# A nanobody on the helical face of a SnoaL-like protein

The surface covered in this study is a helix and a neighboring strand of a SnoaL-like domain-containing protein from Alphaproteobacteria. The helix mixes small and hydrophobic side chains with two glutamates and an arginine, and the strand adds another arginine. The binder is a nanobody of 113 residues. All structures and effects on binding described here are computed predictions, not measurements.

Target sequence, possibly one domain of the protein: MARRNPGDRRKDAPVNSAVRPRGVTVQLLEDIGAAFNRHDIDAIIGFFAEDGEFDNARGPEIFGRRHTGKAELRAFFGELMAALPDIQWHAIDNRVDGDKGYSQWHRQATLPDGTVQDWLGLDIFTFKDGLIAKKDTYFKIVE

Starting nanobody: EVQLVESGGGVVQPGGSLRLSCVASRIDVSTKSMAWYRQTPGNQRDWLATIFNDGDLEYADSVKGRFTVSRDNAKNTVYLQMNSLRPEDTALYYCRDIFNDYWGQGTLVTVSS

The two are predicted to dock like this:
């Protein structure tokens, strides 16, 4: 159930006559990070390819735990933000090389028991046609 | 331990209906995004439907219009209502807590005349 209210929601498409895949740039990485920091689930999912993958840093496999497809990604990120409503990713560095993006950040959140989480982390993105094909996440977990 | 227990599978003729149940213990389905998957031998599990933690619903194109996911929070149970069943719906059906990656053991649905 969408909770978005359409205040000034004008889906005025740019009058641009062409639509082309978004290039992989540092600005794209910044836009992705901003969507995560706004907790804007629709924007977050919109950056992913239809069959995009997210490998969570924690899980039972060498790659952590894999979530595939927009429905699983929406479920995961939406639940994360509901569980940690003040979670933020503070950017350290963003780099691109071809279809790869590298976002380094501090992840900060207050856990339900009042404990403050502050982890360094890294996303390695693989893009296809300007959309995230894979978000591969790594943490330095402070215990 | 968290347990998800599916039931309601069985043999049904084409065009028939079944309702699958997934009873959860040690998690509260009302706060979770819960999903249904199915699997045929030798293949990966295919996502079918999700009921999100906020109540929104999503369906795979292959089942949209025929399957309905719902939940009863008082019974801590998620349902999959399957209508207009086809032989290709024959599979082992699983429920899943997506965020925590808990799976049930599955319930078999066979669509055969």
């Amino acid at each position: 159930m969408a909770r978005r209210n359409p205040g000034d929601r004008r889906k005025d498409a740019p009058v641009n006559s062409a639509v082309r895949p978004r290039g992989v740039t540092v600005q794209l990485l910044e836009d992705i990070g901003a969507a995560f920091n706004r907790h804007d689930i629709d924007a977050i999912i919109g950056f992913f390819a239809e069959d995009g993958e997210f490998d969570n840093a924690r899980g039972p496999e060498i790659f952590g735990r894999r979530h595939t497809g927009k429905a699983e990604l929406r479920a995961f990120f939406g639940e994360l933000m509901a569980a940690l409503p003040d979670i933020q990713w503070h950017a350290i560095d963003n780099r691109v090389d071809g279809d790869k993006g590298y976002s380094q950040w501090h992840r900060q959140a207050t856990l339900p028991d009042g404990t403050v989480q502050d982890w360094l982390g890294l996303d390695i993105f693989t893009f296809k046609d300007g959309l995230i094909a894979k978000k591969d996440t790594y943490f330095k977990i402070v215990e | 331990e968290v347990q998800l227990v599916e039931s309601g599978g069985g043999v049904v003729q084409p065009g028939g209906s079944l309702r699958l149940s997934c009873v959860a213990s040690r998690i509260d389905v009302s706060t979770k995004s819960m999903a249904w998957y199915r699997q045929t031998p030798g293949n990966q599990r295919d996502w079918l439907a999700t009921i999100f933690n906020d109540g929104d619903l999503e369906y795979a194109d292959s089942v949209k219009g025929r399957f309905t996911v719902s939940r009863d929070n008082a019974k801590n149970t998620v349902y999959l209502q399957m209508n207009s069943l086809r032989p290709e719906d024959t599979a082992l059906y699983y429920c899943r807590d997506i965020f925590n990656d808990y799976w049930g053991q599955g319930t078999l649905v066979t669509v055969s005349s």

Residues are numbered sequentially along each chain, without an antibody numbering scheme. At the start, the binder's Lys32, Asp56, Arg96 and Asp101 form salt bridges with the target's Glu79, Arg74, Glu72 and Arg65, respectively. Binder residues from all three CDR loops and the framework rest against the helix. Each trial mutates the running best and is compared with it.

## Trial 1: F52V

The binder's Phe52, in CDR2, packs against the target's Arg74 and Ala75. Scoring F52V suggests poorer binding, and the starting design remains the running best. The variant has no reliable pose. Valine's branching next to the backbone may suit this site badly, but no contacts are available to confirm that.

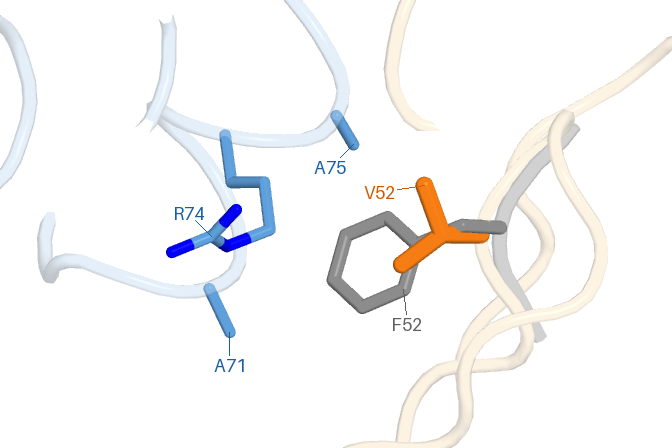
F52V near the target's Ala71, Arg74 and Ala75, with the old side chain in gray, the new one in orange and target residues in blue. Each close-up shows one of several predicted models, with close polar atoms joined by dashes; the text goes by what most predictions agree on, which may be fewer bonds.

## Trial 2: N53F

Asn53, also in CDR2, only grazes the target's Gly78, Glu79 and Ala82. The predicted verdict on N53F is a loss, so asparagine stays. The complex cannot be placed with confidence, which leaves it unexplained why this ring is unfavorable here.

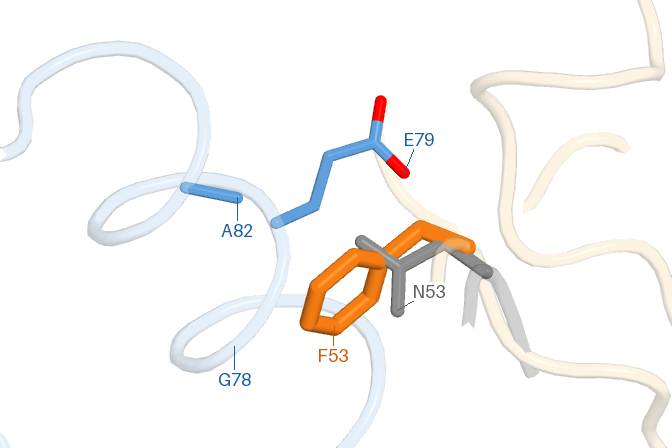
N53F beside the target's Gly78, Glu79 and Ala82.

## Trial 3: S33D

Ser33 of CDR1 lies against the target's Ala75 and makes a backbone hydrogen bond to Glu79. With S33D in place, predicted binding falls, and the mutation is dropped. No dependable pose emerges. Aspartate probably crowds a snug site while bringing negative charge close to Glu79.

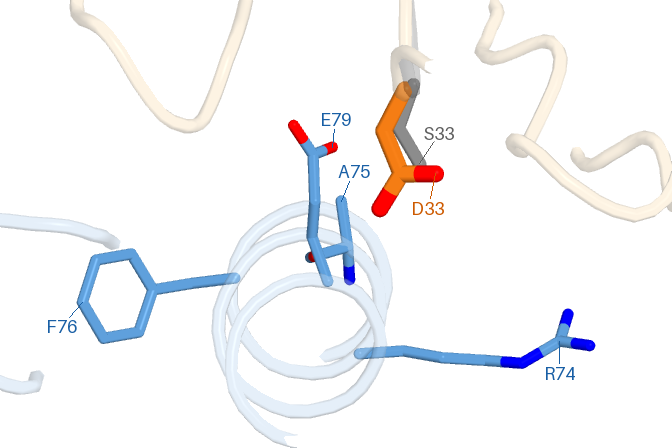
S33D laid onto the earlier pose, with the target's Arg74, Ala75, Phe76 and Glu79.

## Trial 4: F52N

This mutation puts a small polar amide in place of the binder's Phe52, the ring resting on the target's Arg74 and Ala75. Scoring F52N suggests far better binding, and it becomes the running best.

Asn52 makes only glancing contact with those two residues, so added packing does not explain the gain. Since valine was unfavorable, smaller size alone is not enough either. A polar side chain may better suit the charged neighborhood of Arg74 or the shape of the loop.

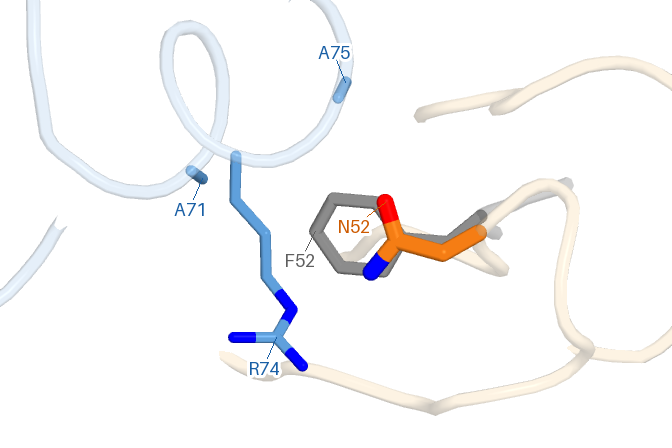
F52N near the target's Ala71, Arg74 and Ala75.

## Trial 5: I98E

Ile98, in CDR3, packs on the target's Glu72 and Ala75. For I98E, the computed verdict is a large loss, and isoleucine is retained. The pose becomes uncertain. A likely cause is that glutamate replaces a nonpolar contact with a charge that Glu72 repels.

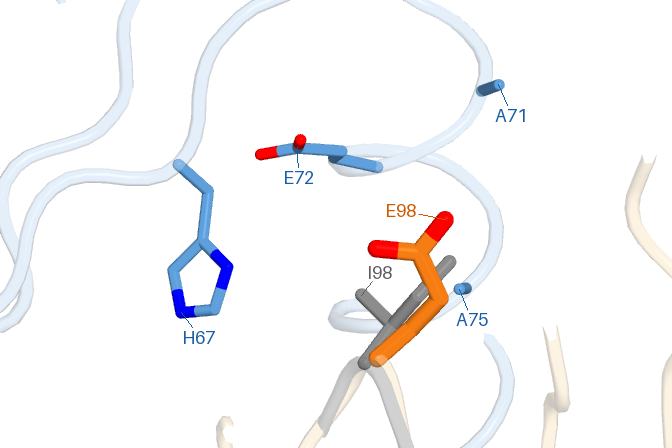
I98E laid onto the earlier pose, with the target's His67, Ala71, Glu72 and Ala75.

## Trial 6: E58N

Glu58 of CDR2 brushes the target's Ala71 and Arg74. With E58N in place, predicted binding falls sharply, leaving the running best unchanged. No convincing pose is found. Attraction between opposite charges extends beyond direct contact, so the shorter, neutral asparagine may give up a useful pull toward Arg74.

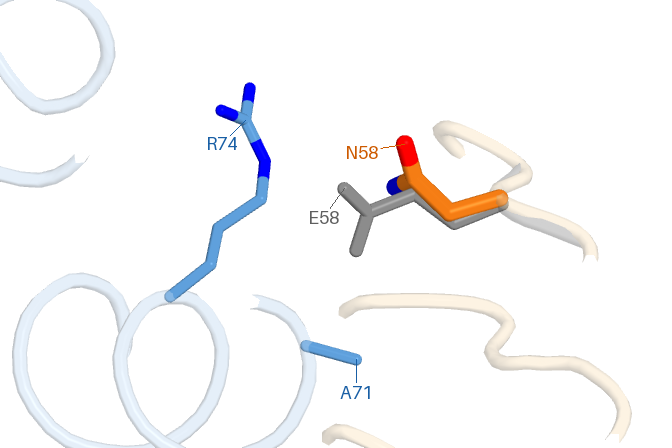
E58N laid onto the earlier pose, beside the target's Ala71 and Arg74.

## Trial 7: T31K

Thr31, in CDR1, has only marginal contact with the target's Glu79. Scoring T31K suggests better binding, and Lys31 joins Asn52 in the running best. The lysine is just as peripheral and forms no salt bridge. Its positive charge may help at a distance, complementing the acidic Glu79.

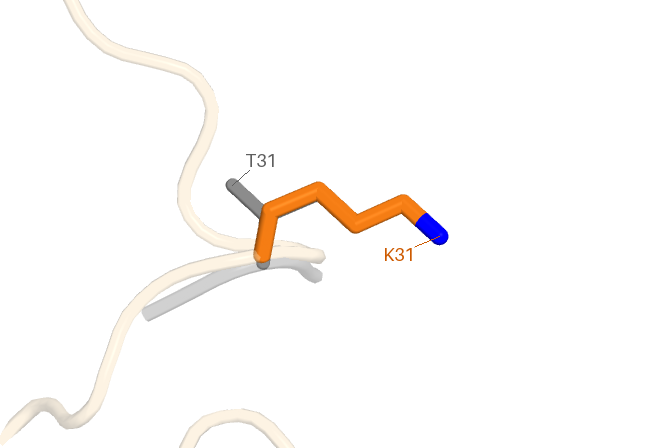
T31K, with no target residue close enough to be drawn.

## Trial 8: I98D and D101F

Two CDR3 residues change together. Ile98 sits against the target's Glu72 and Ala75, while Asp101 packs on Arg65 and forms a salt bridge with it. The predicted verdict on I98D with D101F is a heavy loss, and neither is kept.

The variant lacks a trustworthy pose. Aspartate at 98 may be repelled by Glu72, as proposed for glutamate, and phenylalanine at 101 cannot supply the ion pair. Their separate shares of the loss are unknown.

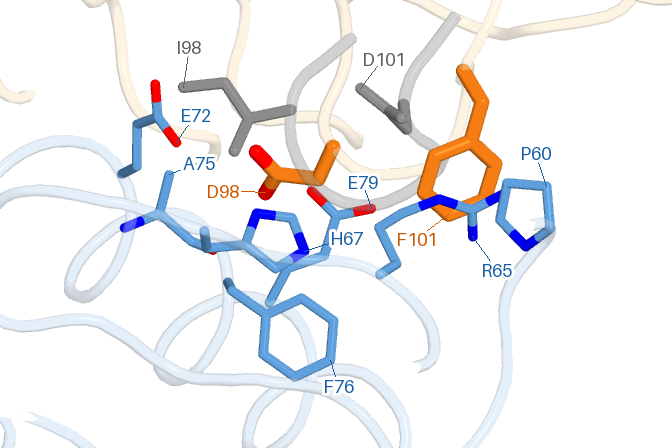
I98D and D101F laid onto the earlier pose, near target residues including Arg65, Glu72 and Ala75.

## Trial 9: N53Y and N100D

The binder's Asn53 skims the target's Gly78, Glu79 and Ala82, and Asn100 of CDR3 lightly touches Arg65 and Glu79. With N53Y and N100D in place, predicted binding rises, and both enter the running best.

Tyr53 now packs on all three of its target neighbors, and the binder's Lys32 gains packing on Glu79. Asp100 sits near the like charge of Glu79, which offers no obvious benefit. The small glycine and alanine plausibly leave room for a ring, but neither mutation can be credited alone. Phenylalanine was unfavorable at 53 in an earlier background, so the tyrosine hydroxyl or the other mutations may matter.

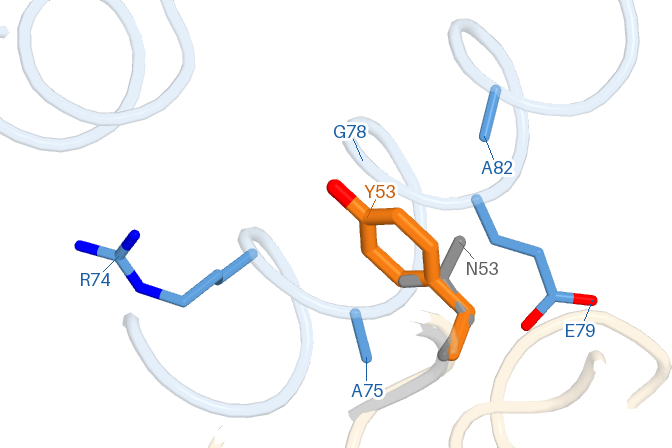
N53Y with target residues including Gly78, Glu79 and Ala82.

## Trial 10: D101Y

The binder's Asp101 lies against the target's Arg65, joined to it by a salt bridge. Scoring D101Y suggests much poorer binding, so aspartate stays. Tyr101 packs on Pro60 and Arg65, but the bridge is gone. The wider contact apparently cannot make up for the lost charge pairing.

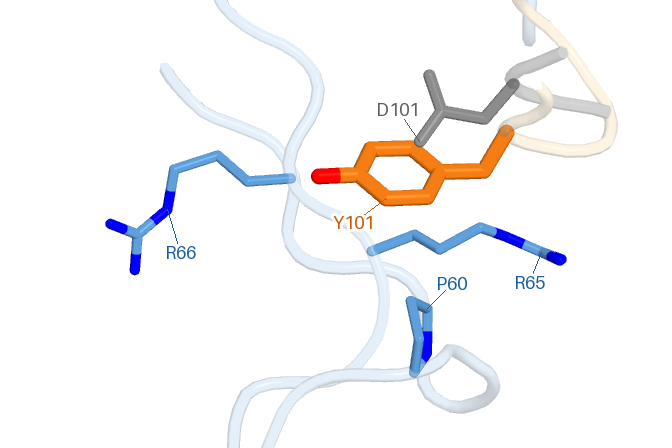
D101Y near the target's Pro60, Arg65 and Arg66.

## Trial 11: E58M

In the current running best, the binder's Glu58 forms a salt bridge with the target's Arg74. The computed verdict on E58M is a large loss, and it is not carried forward.

Met58 packs on Ala71 and Arg74. Elsewhere, the binder's Ser33 gains a hydrogen bond to Glu79, Tyr53 gains one to the backbone of Gly78, and Tyr37 packs on Glu72. These additions do not rescue the design. Together with the asparagine result, this points to negative charge as the valuable feature at 58.

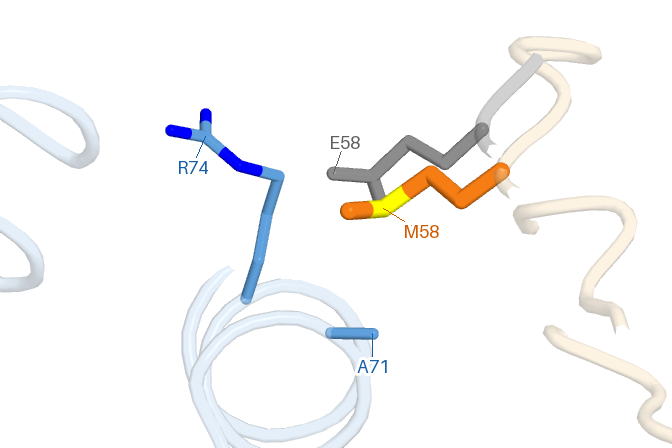
E58M beside the target's Ala71 and Arg74.

## Trial 12: E58Y and I98S

The binder's Glu58 pairs with the target's Arg74, and Ile98 rests on Glu72 and Ala75. With E58Y and I98S in place, predicted binding falls steeply, and the running best stands.

The nanobody adopts a different pose. Tyr58 packs on the target's Glu30 and the stretch from Ala91 to Asn94, hydrogen bonding to Asp93 and the backbone of Asn94. Ser98 packs on Ile92 and makes a backbone hydrogen bond to His106. Removing two supports at once probably undermines the original pose, and the new contacts are no evidence of a better site.

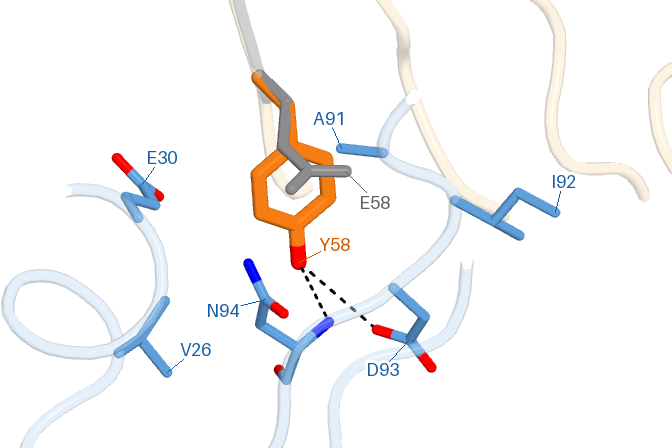
E58Y with the old binder laid onto the new pose, near target residues including Glu30, Ile92, Asp93 and Asn94.

## Trial 13: Y53P

The binder's Tyr53 covers the target's Gly78, Glu79 and Ala82. Scoring Y53P suggests far poorer binding, so tyrosine is retained. No pose is well supported. Proline lacks the reach of tyrosine and constrains the backbone, so it may both remove packing and distort CDR2.

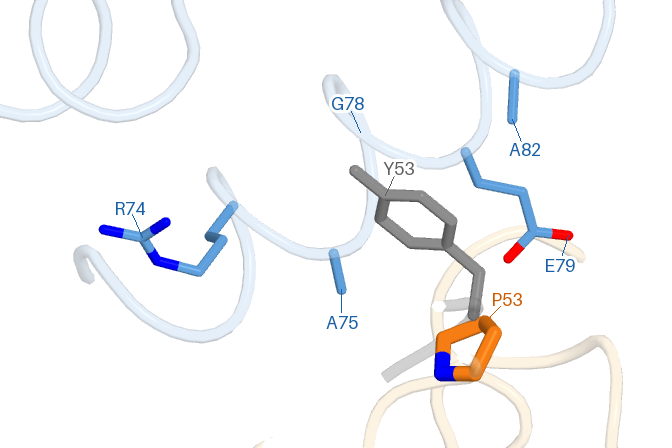
Y53P with target residues including Gly78, Glu79 and Ala82.

## Trial 14: D101I

Here a branched hydrocarbon replaces the binder's Asp101, the salt-bridge partner of the target's Arg65. The predicted verdict on D101I is a large loss, and it is discarded. The binding geometry is unresolved. As with tyrosine, the simplest inference is that an uncharged side chain cannot replace the carboxylate facing Arg65.

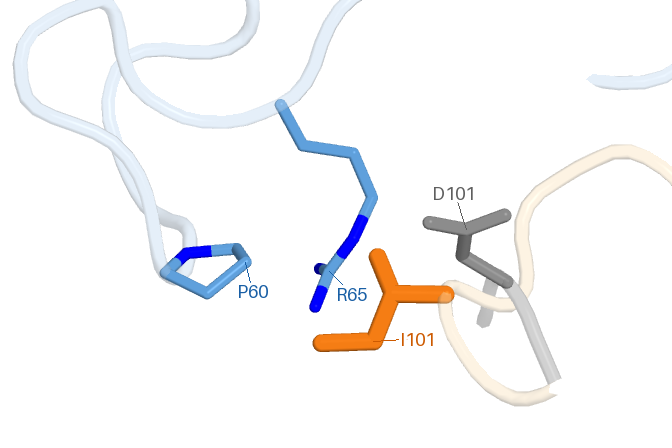
D101I laid onto the earlier pose, near the target's Pro60 and Arg65.

## Trial 15: D100K

The binder's Asp100 lies close to the target's Glu79, which is also negative. With D100K in place, predicted binding drops sharply, and Asp100 stays.

The variant has no dependable pose, and the earlier contacts do not explain the loss, since lysine should relieve the repulsion. Lysine might instead be repelled by the target's Arg65, or disturb the conformation of CDR3.

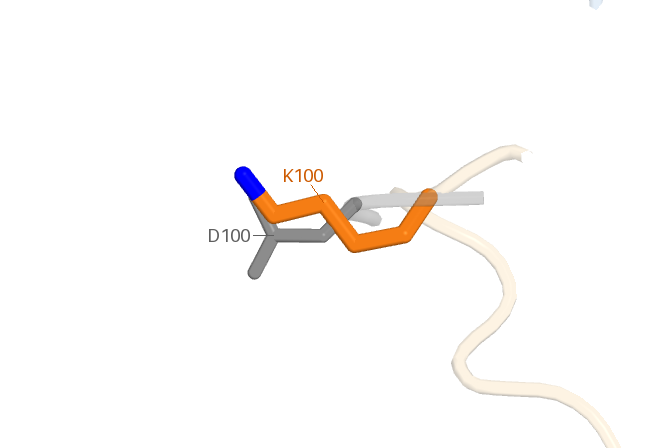
D100K laid onto the earlier pose, with no target residue close enough to be drawn.

## The final design and what the target favors

The best design overall comes from trial 9 and carries T31K, F52N, N53Y and N100D. It is predicted to bind far better than the starting nanobody, with a confidently modelled interface.

Final nanobody: EVQLVESGGGVVQPGGSLRLSCVASRIDVSKKSMAWYRQTPGNQRDWLATINYDGDLEYADSVKGRFTVSRDNAKNTVYLQMNSLRPEDTALYYCRDIFDDYWGQGTLVTVSS

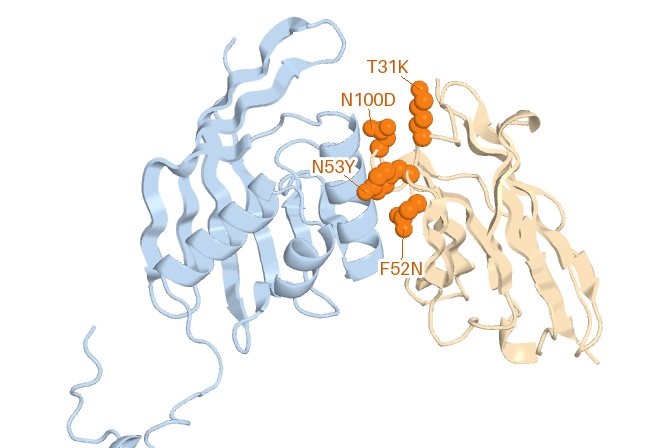
The whole final complex, with the target in pale blue, the binder in pale orange and the side chains that differ from the start as orange spheres.

The predictions favor acidic side chains at binder positions 58 and 101, facing the target's Arg74 and Arg65. The binder's Lys32 and Arg96 complement Glu79 and Glu72, although neither was varied. Also untested are the binder's Phe99 on Phe76, Glu79 and Leu80, Trp47 on Ala71, and the hydrogen bond from Tyr37 to Glu72.

Against the target's Ala75, the predictions favor a small serine at binder position 33 and a nonpolar isoleucine at 98. They prefer polar asparagine at 52, lysine at the peripheral position 31, and tyrosine at 53 over Gly78 and Ala82, accompanied by aspartate at 100.

They disfavor acids at 33 and 98, valine at 52, proline at 53 (and phenylalanine, in the starting background), and lysine at 100. Most consistently, they disfavor trading the negative charge at 58 or 101 for a neutral side chain, even one that adds packing.